# Side chains at the interface of a minibinder and a GRAM domain-containing protein

The starting design was an 87-residue minibinder that laid its second helix and the flanking loops against the strands and loops of its target, a GRAM domain-containing protein.

Target sequence: MEDLRQDEYVIFQRIHANWLRGLEGVGGRLFLTNQRLIFVPHSLNFQTESVQIELWGMSKIEKHQTWGLIPNGIKITLETGHVFKFIVWNRSKIIREIIYAKRTDDIIPG

Starting binder sequence: GLSPAERRLVRRLLRILKRIIRRLIRKGKAKKKAKGKKDDESIFDTDSPLYDIAFNLANLIFIYVFPGVDTDDFTPEEGFLAILAAP

The predicted pose of the binder on its target:
């Protein structure tokens, strides 16, 4: 994982997740900091770079039914309208932590 | 409700999943022994390609093995242990 920023700290690390990229699921690990959600594909998933999502850039974070059926997804919509979908376990805790980190980040003078 | 054919498929997948989970534990214990007893490491071989397979398969069939329970409040490892205990 890339180096953290000077005022950045890790909230959770190495949570297994699948990033749904169209019809393709990319396995990897999620990290949450006080500033970013980071997805790092497994090293065996060549041709896929890490994804970094600024907390301040998220407009909506919600539970999502994968393929309209499986209640295992998190959908993150950016202010730009771009959408990320992740399949995770322990979804309730992960969503709470992302929302809390985003709210804390929004109130820090910057 | 599941059809009889769907029930048979779920039972077959459950057996396969249990074998994968047991292999992940076996490999995870071997790694901890080789690396010297790090307490914070998983009992499962989380670096194995089989881990992702177990993660996805368990996530898919969990509600059919445990009616009324989903993955929202379980870690993958808690789910794996629950799967192993299923009849």

All structures and binding outcomes here came from computed models of the complex, not from measurements.

The interface centred on target Trp89, which was surrounded by binder Phe55, Ala58, Asn59 and Phe62 from the second helix, Thr71 and Phe74 from the following loop, and Pro76 from the third helix. On one flank, binder Tyr51 and Phe55 rested on target His16, and binder Asp47 paired with target Arg29. On the other, binder Asp72 formed salt bridges with target Lys63 and Arg91. Each step mutated the current lead, the best design so far, and was compared with it.

## The second helix and the following loop

In step 1, when binder Tyr51 was changed to Leu and Asn59 to Tyr, predicted binding was worse. Tyr51 had lain against target His16, while Asn59 had hydrogen-bonded to target Asn72 and touched Trp89. The variant could not be placed reliably on the target, and neither mutation could be blamed separately.

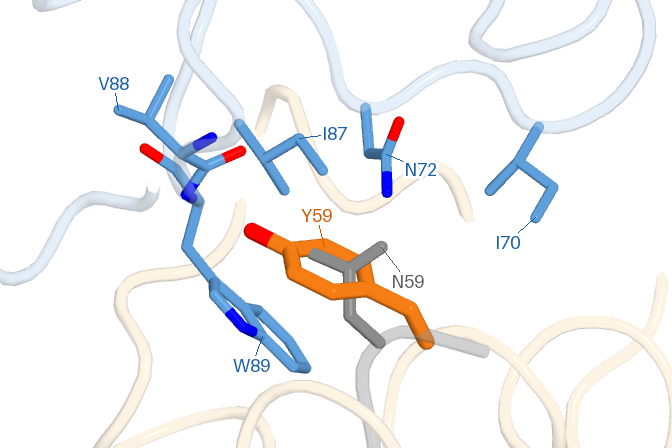
Binder Asn59 to Tyr, with the old side chain in gray, the new one in orange, and target residues including Asn72, Ile87 and Trp89 in blue. Each close-up shows one of several predicted models, with close polar atoms joined by dashes; the discussion ignores those that don't recur across predictions.

In step 2, binder Asp72 to Asn seemed to hurt predicted binding. The amide is about the size of the carboxylate but lacks the charge that had paired with target Lys63 and Arg91. No dependable binding arrangement emerged, suggesting that the charge mattered.

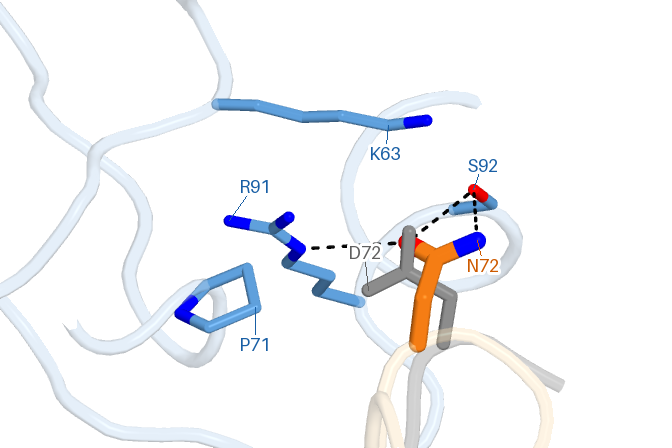
Binder Asp72 to Asn, near target Lys63, Arg91 and Ser92.

In step 3, owing to binder Pro49 to Thr and Asp73 to Asn, the modelled interaction was reinforced. Position 49 made no lasting contact before or after, and position 73 still only grazed target Asn90 and Ser92, so their own contacts did not explain the gain. Elsewhere, binder Asp47 gained a salt bridge to target Arg14, and binder Asn59 a hydrogen bond to target Trp89. Binder Phe55 traded target Ile87 and Val88 for Ala17 and lost its backbone hydrogen bond to Trp89. Both mutations were carried forward.

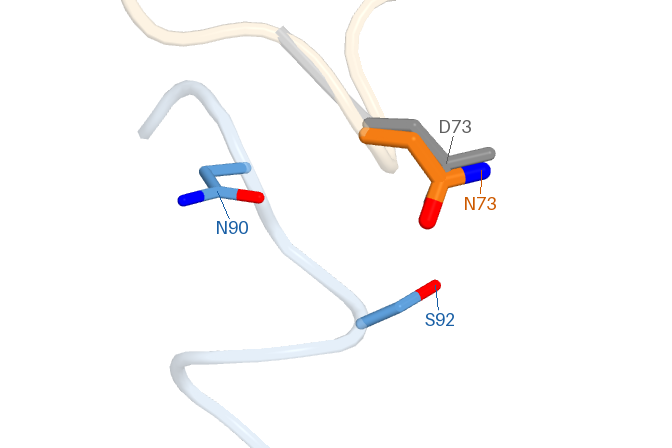
Binder Asp73 to Asn, beside target Asn90 and Ser92.

## Around target Trp89

In step 4, with binder Phe74 changed to Met, the design was predicted to bind about equally well. Methionine preserved the packing against target Trp89 and the main-chain pairing with Asn90, adding a further hydrogen bond to the latter. Binder Phe55 returned to its starting contacts, and Asn59 lost its bond to target Trp89. The current lead kept Phe74.

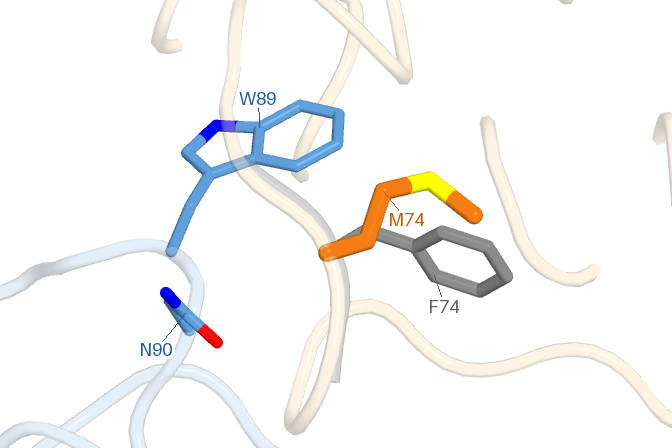
Binder Phe74 to Met, with target Trp89 and Asn90.

In step 5, binder Pro76 to Asp appeared to do little to computed binding and was not kept. Aspartate still lay against target Trp89, which suggested that the proline ring was dispensable. Some packing was gained elsewhere, while the links from binder Thr46 to target Arg29 and from binder Asp47 to target Arg14 were lost.

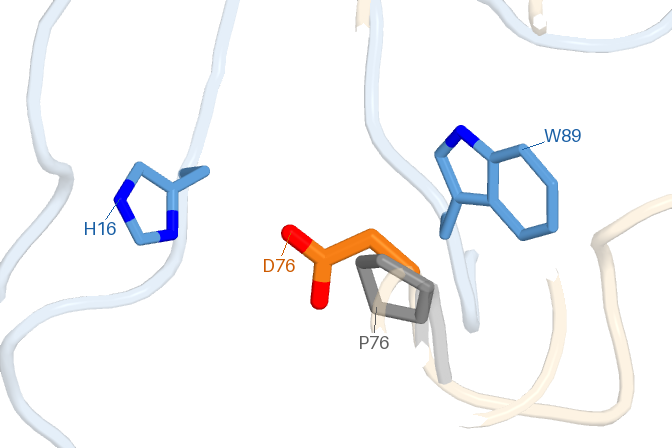
Binder Pro76 to Asp, with target His16 and Trp89.

In step 6, binder Pro76 to Trp severely undermined the predicted interaction, leaving no well-defined complex. Proline and aspartate had both fitted beside target Trp89, so the large indole probably exceeded the available room.

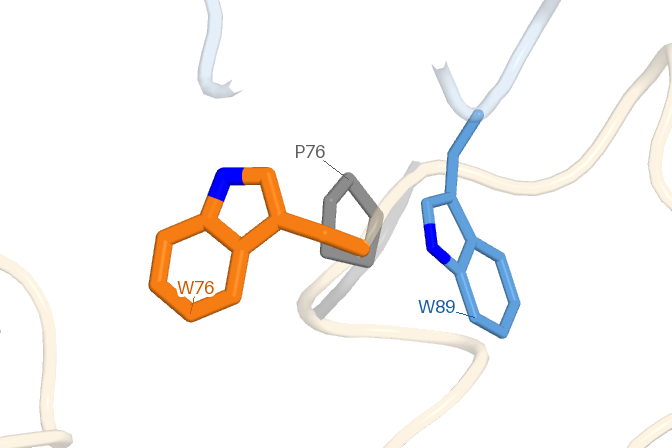
Binder Pro76 to Trp, beside target Trp89.

In step 7, when binder Phe55 was changed to Asn, binding was expected to be far worse. The phenyl ring had spanned target His16, Ala17, Asn18 and Trp89, and without it the binder found no convincing placement. A short polar amide presumably could not cover so broad a surface.

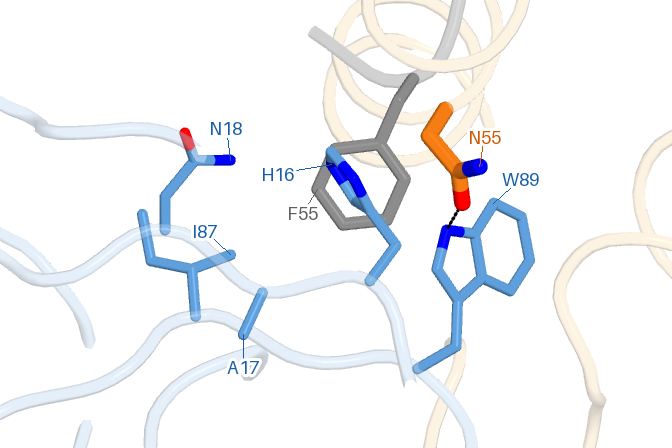
Binder Phe55 to Asn, among target His16, Ala17, Asn18, Ile87 and Trp89.

In step 8, binder Phe62 to Thr seemed to hurt predicted binding badly. Phe62 had pressed against target Trp89, and the variant's position on the target was uncertain. The short, branched threonine probably could not replace that aromatic contact.

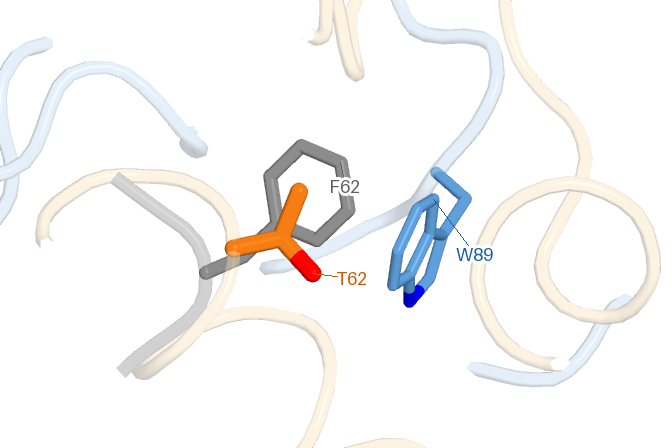
Binder Phe62 to Thr, near target Trp89.

## The loop and the polar flanks

In step 9, binder Asn73 to Phe left the modelled interaction essentially undisturbed and was not kept. The faint contacts with target Asn90 and Ser92 disappeared, and the ring found no steady partner. Neighbouring Asp72 lost its salt bridge to target Arg91 but rearranged its hydrogen bonds with Arg91 and Ser92, perhaps in compensation.

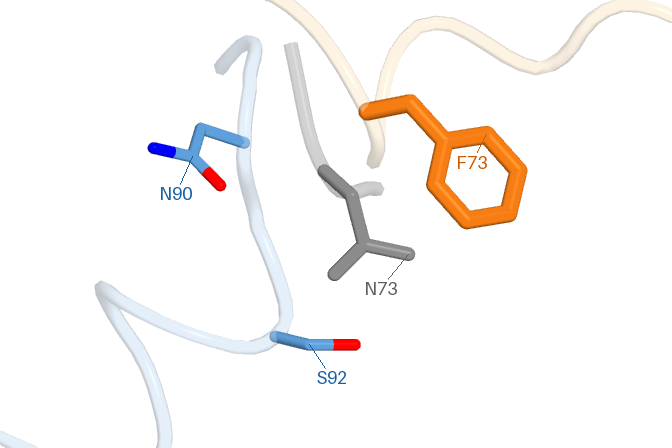
Binder Asn73 to Phe, with target Asn90 and Ser92.

In step 10, with binder Tyr51 changed to Gln, the design was predicted to bind less well. Glutamine still touched target His16 and added a hydrogen bond to Arg29, which also paired with binder Asp45. However, binder Thr46 lost its bond to target Arg29, and binder Asp47 its bridge to target Arg14. The new polar contacts apparently did not make up for these links and the flat aromatic ring.

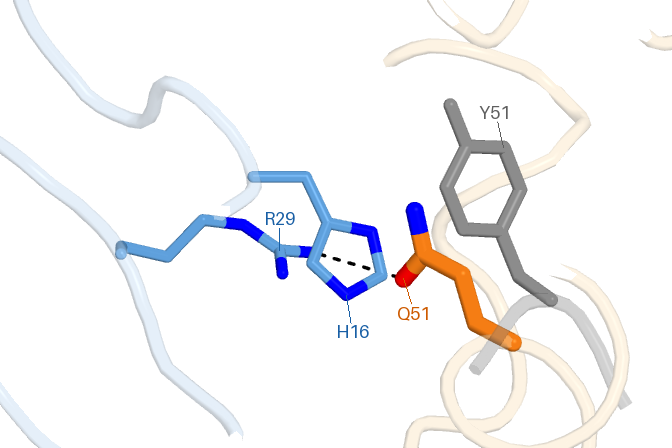
Binder Tyr51 to Gln, with target His16 and Arg29.

In step 11, binder Asp72 to Leu appeared to do great harm to predicted binding, and no reliable complex was obtained. Like asparagine, leucine cannot form salt bridges with target Lys63 and Arg91. Its side chain cannot form hydrogen bonds either, which may explain the larger penalty.

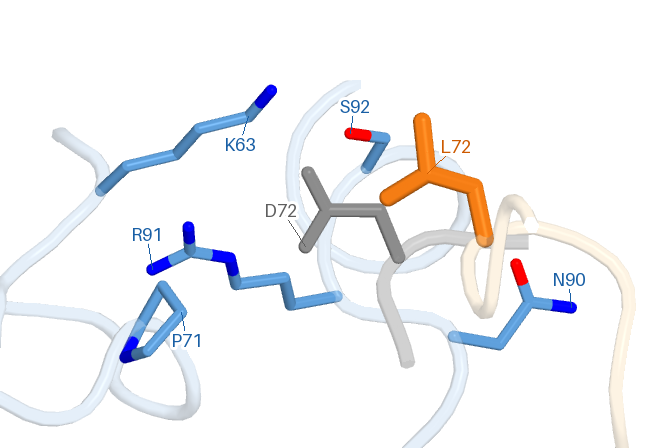
Binder Asp72 to Leu, near target Lys63, Asn90, Arg91 and Ser92.

In step 12, as a result of binder Asn56 to Arg, the computed interaction was strengthened. Asparagine had hydrogen-bonded to target Asn18, whereas arginine lay along that residue and bonded to the backbone of target Gly25. Its greater reach was a plausible cause of the gain. Binder Asp52 also moved its hydrogen bond from target His42 to Asn18. Arg56 joined the current lead.

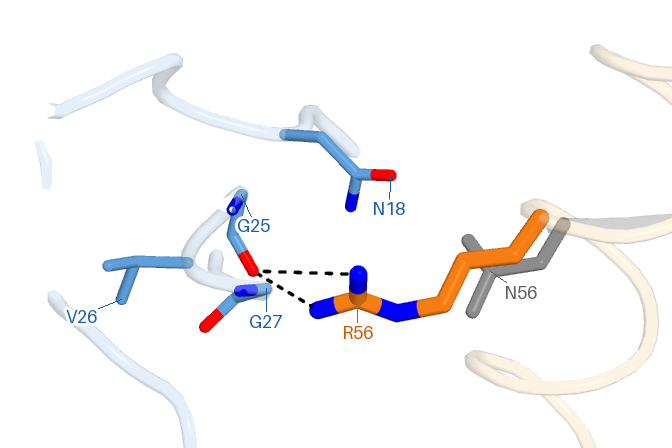
Binder Asn56 to Arg, with target Asn18, Gly25, Val26 and Gly27.

In step 13, when binder Phe74 to Met was made in this new background, predicted binding improved, and the mutation was retained. Methionine kept the contact with target Trp89 and the main-chain bond to Asn90, while binder Asp52 lost its bond to target Asn18. These contacts did not explain the gain, but the contrast with step 4 suggested that a mutation's effect can depend on the surrounding sequence.

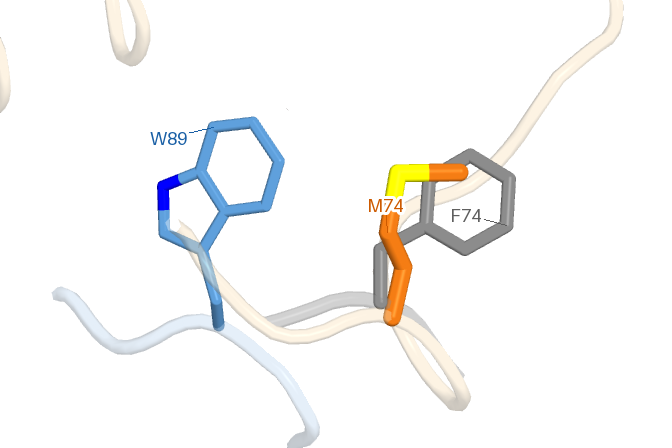
Binder Phe74 to Met, beside target Trp89.

## The side facing target His16

In step 14, binder Asp47 to Met with Tyr51 to Val seemed to weaken predicted binding greatly. Methionine gave up the salt bridges to target Arg14 and Arg29 and made no stable contact, although valine still touched target His16. Several nearby hydrogen bonds shifted, and that from binder Thr46 to target Arg29 was lost. Both the missing charge and the missing ring may have contributed.

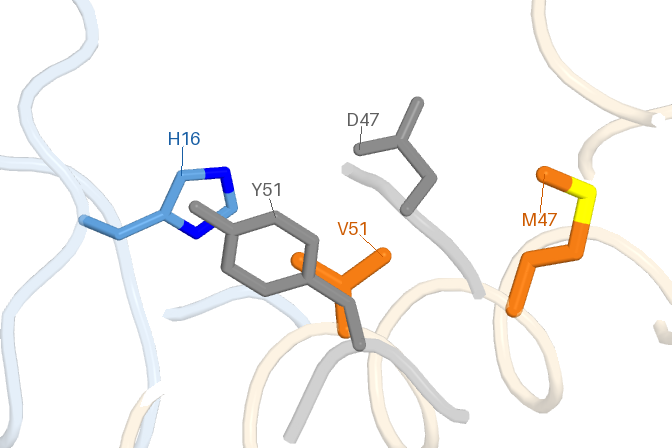
Binder Asp47 to Met and Tyr51 to Val near target His16, with the old binder laid onto the new pose.

In step 15, owing to binder Asp47 to Glu and Phe55 to Gln, the modelled interaction was badly undermined. Glutamate kept the bridge to target Arg14 but not to Arg29, which also lost its bond with binder Thr46. Glutamine touched target His16 and made a backbone hydrogen bond to Trp89, but lacked the ring's packing against Ala17, Asn18 and Trp89. This agreed with step 7, although the two mutations' effects could not be separated.

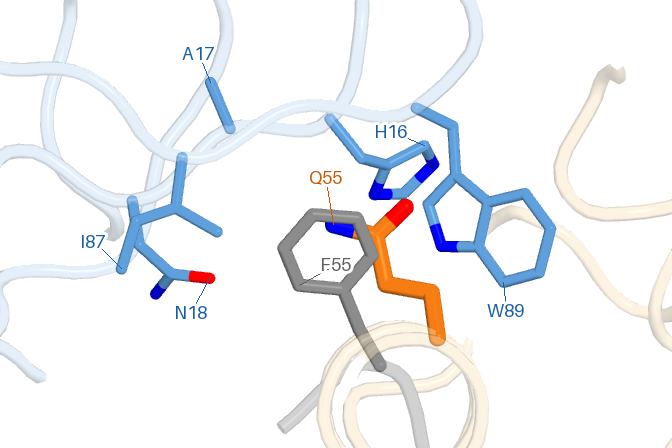
Binder Phe55 to Gln, among target His16, Ala17, Asn18, Ile87 and Trp89.

In step 16, when binder Thr49 was returned to Pro, the design was expected to bind about as well, and the current lead kept threonine. Neither residue engaged the target steadily. Together with the tolerance of Phe73, this hinted that the gain in step 3 came from removing binder Asp73, though the backgrounds differed.

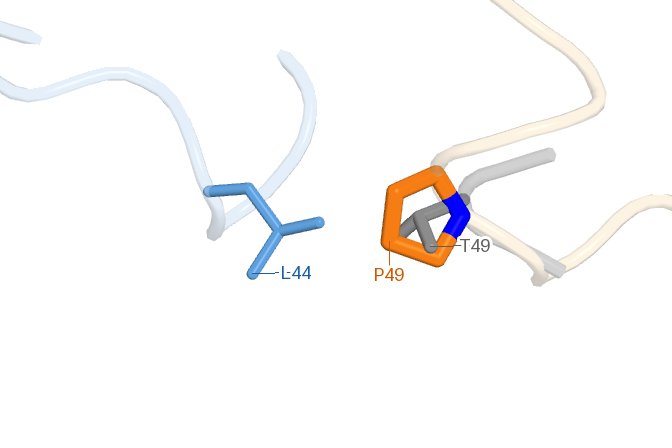
Binder Thr49 to Pro, with target Leu44.

## The rim of the Trp89 site

In step 17, binder Arg56 to Ser with Ala58 to Leu appeared to hurt computed binding severely. Serine hydrogen-bonded to target Asn18 but no longer reached Gly25, while leucine still touched target Trp89. Binder Asp52 switched its hydrogen bond from target His16 to His42. Lost reach, crowding by leucine, or both could have been responsible.

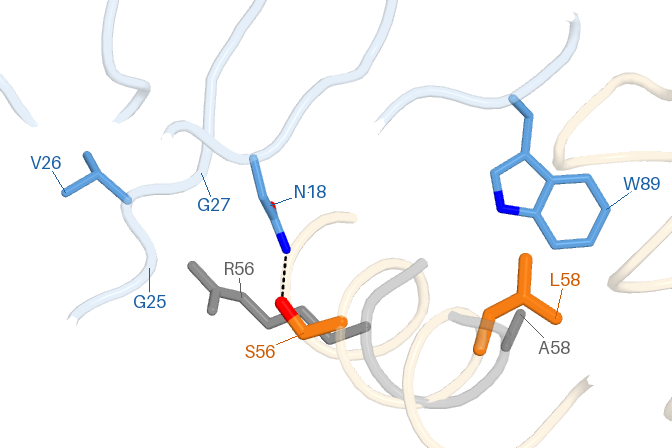
Binder Arg56 to Ser and Ala58 to Leu, near target Asn18, Gly25 and Trp89.

In step 18, binder Ala58 to Val with Met74 to Ser left predicted binding about the same, and neither was kept. Valine maintained contact with target Trp89, whereas serine lost it but preserved the main-chain bond to target Asn90. That bond may have been the chief contribution of position 74, or valine may have offset the lost packing.

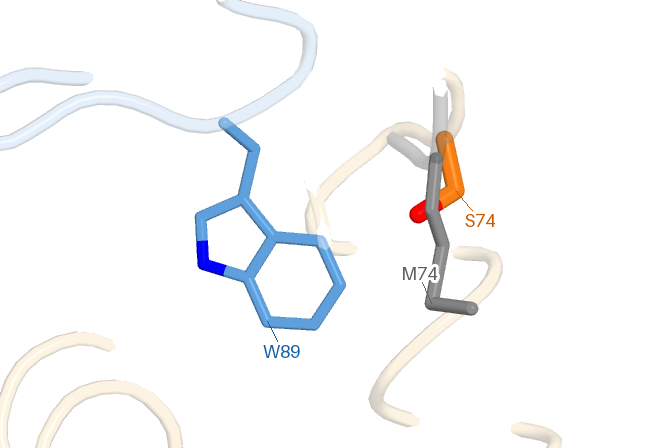
Binder Met74 to Ser, beside target Trp89.

In step 19, with binder Gly79 changed to Asp, the design was predicted to bind far worse. This third-helix glycine had only brushed target Trp89, yet the variant had no trustworthy placement. There was probably little room for a charged side chain so near the indole.

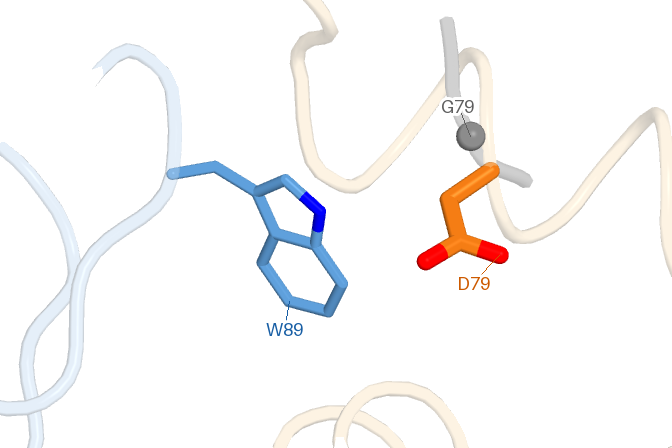
Binder Gly79 to Asp, near target Trp89.

## The whole interface

The best design came from step 13 and carried Pro49 to Thr, Asn56 to Arg, Asp73 to Asn and Phe74 to Met. Its interface was modelled with confidence, and its predicted binding was far better than that of the start.

Final binder sequence: GLSPAERRLVRRLLRILKRIIRRLIRKGKAKKKAKGKKDDESIFDTDSTLYDIAFRLANLIFIYVFPGVDTDNMTPEEGFLAILAAP

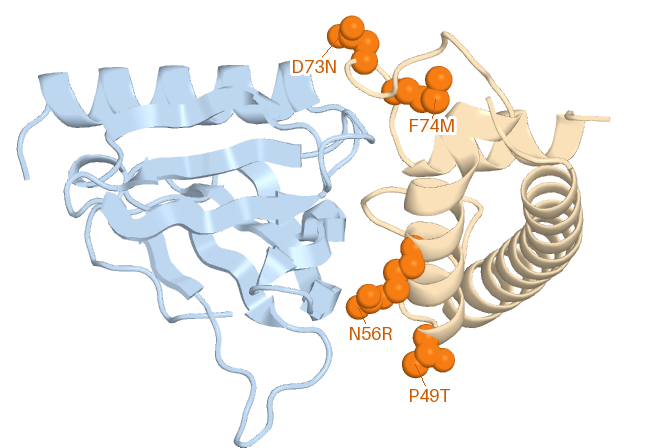
The final complex, with the target in pale blue, the binder in pale orange and the side chains that differ from the start as orange spheres.

The predictions favored a binder that enclosed target Trp89 and covered His16, using aromatic side chains at binder positions 51, 55 and 62. On the flanks, they favored binder Asp72 facing target Lys63 and Arg91, and the long binder Arg56 reaching the backbone of target Gly25. Binder Asp47 appeared to suit target Arg14 and Arg29, although it was only changed alongside other residues. At binder position 74, methionine was preferred to phenylalanine once Arg56 was present, and every variant there kept the main-chain bond to target Asn90. Binder positions 49 and 73 allowed more variety, though Asp73 may be best avoided.

The predictions disfavored replacing the rings at binder positions 51, 55 and 62 with smaller or polar groups, and removing the charge at 72. Close to target Trp89, they favored compact binder residues: alanine or perhaps valine at 58, proline or aspartate rather than tryptophan at 76, and glycine rather than aspartate at 79.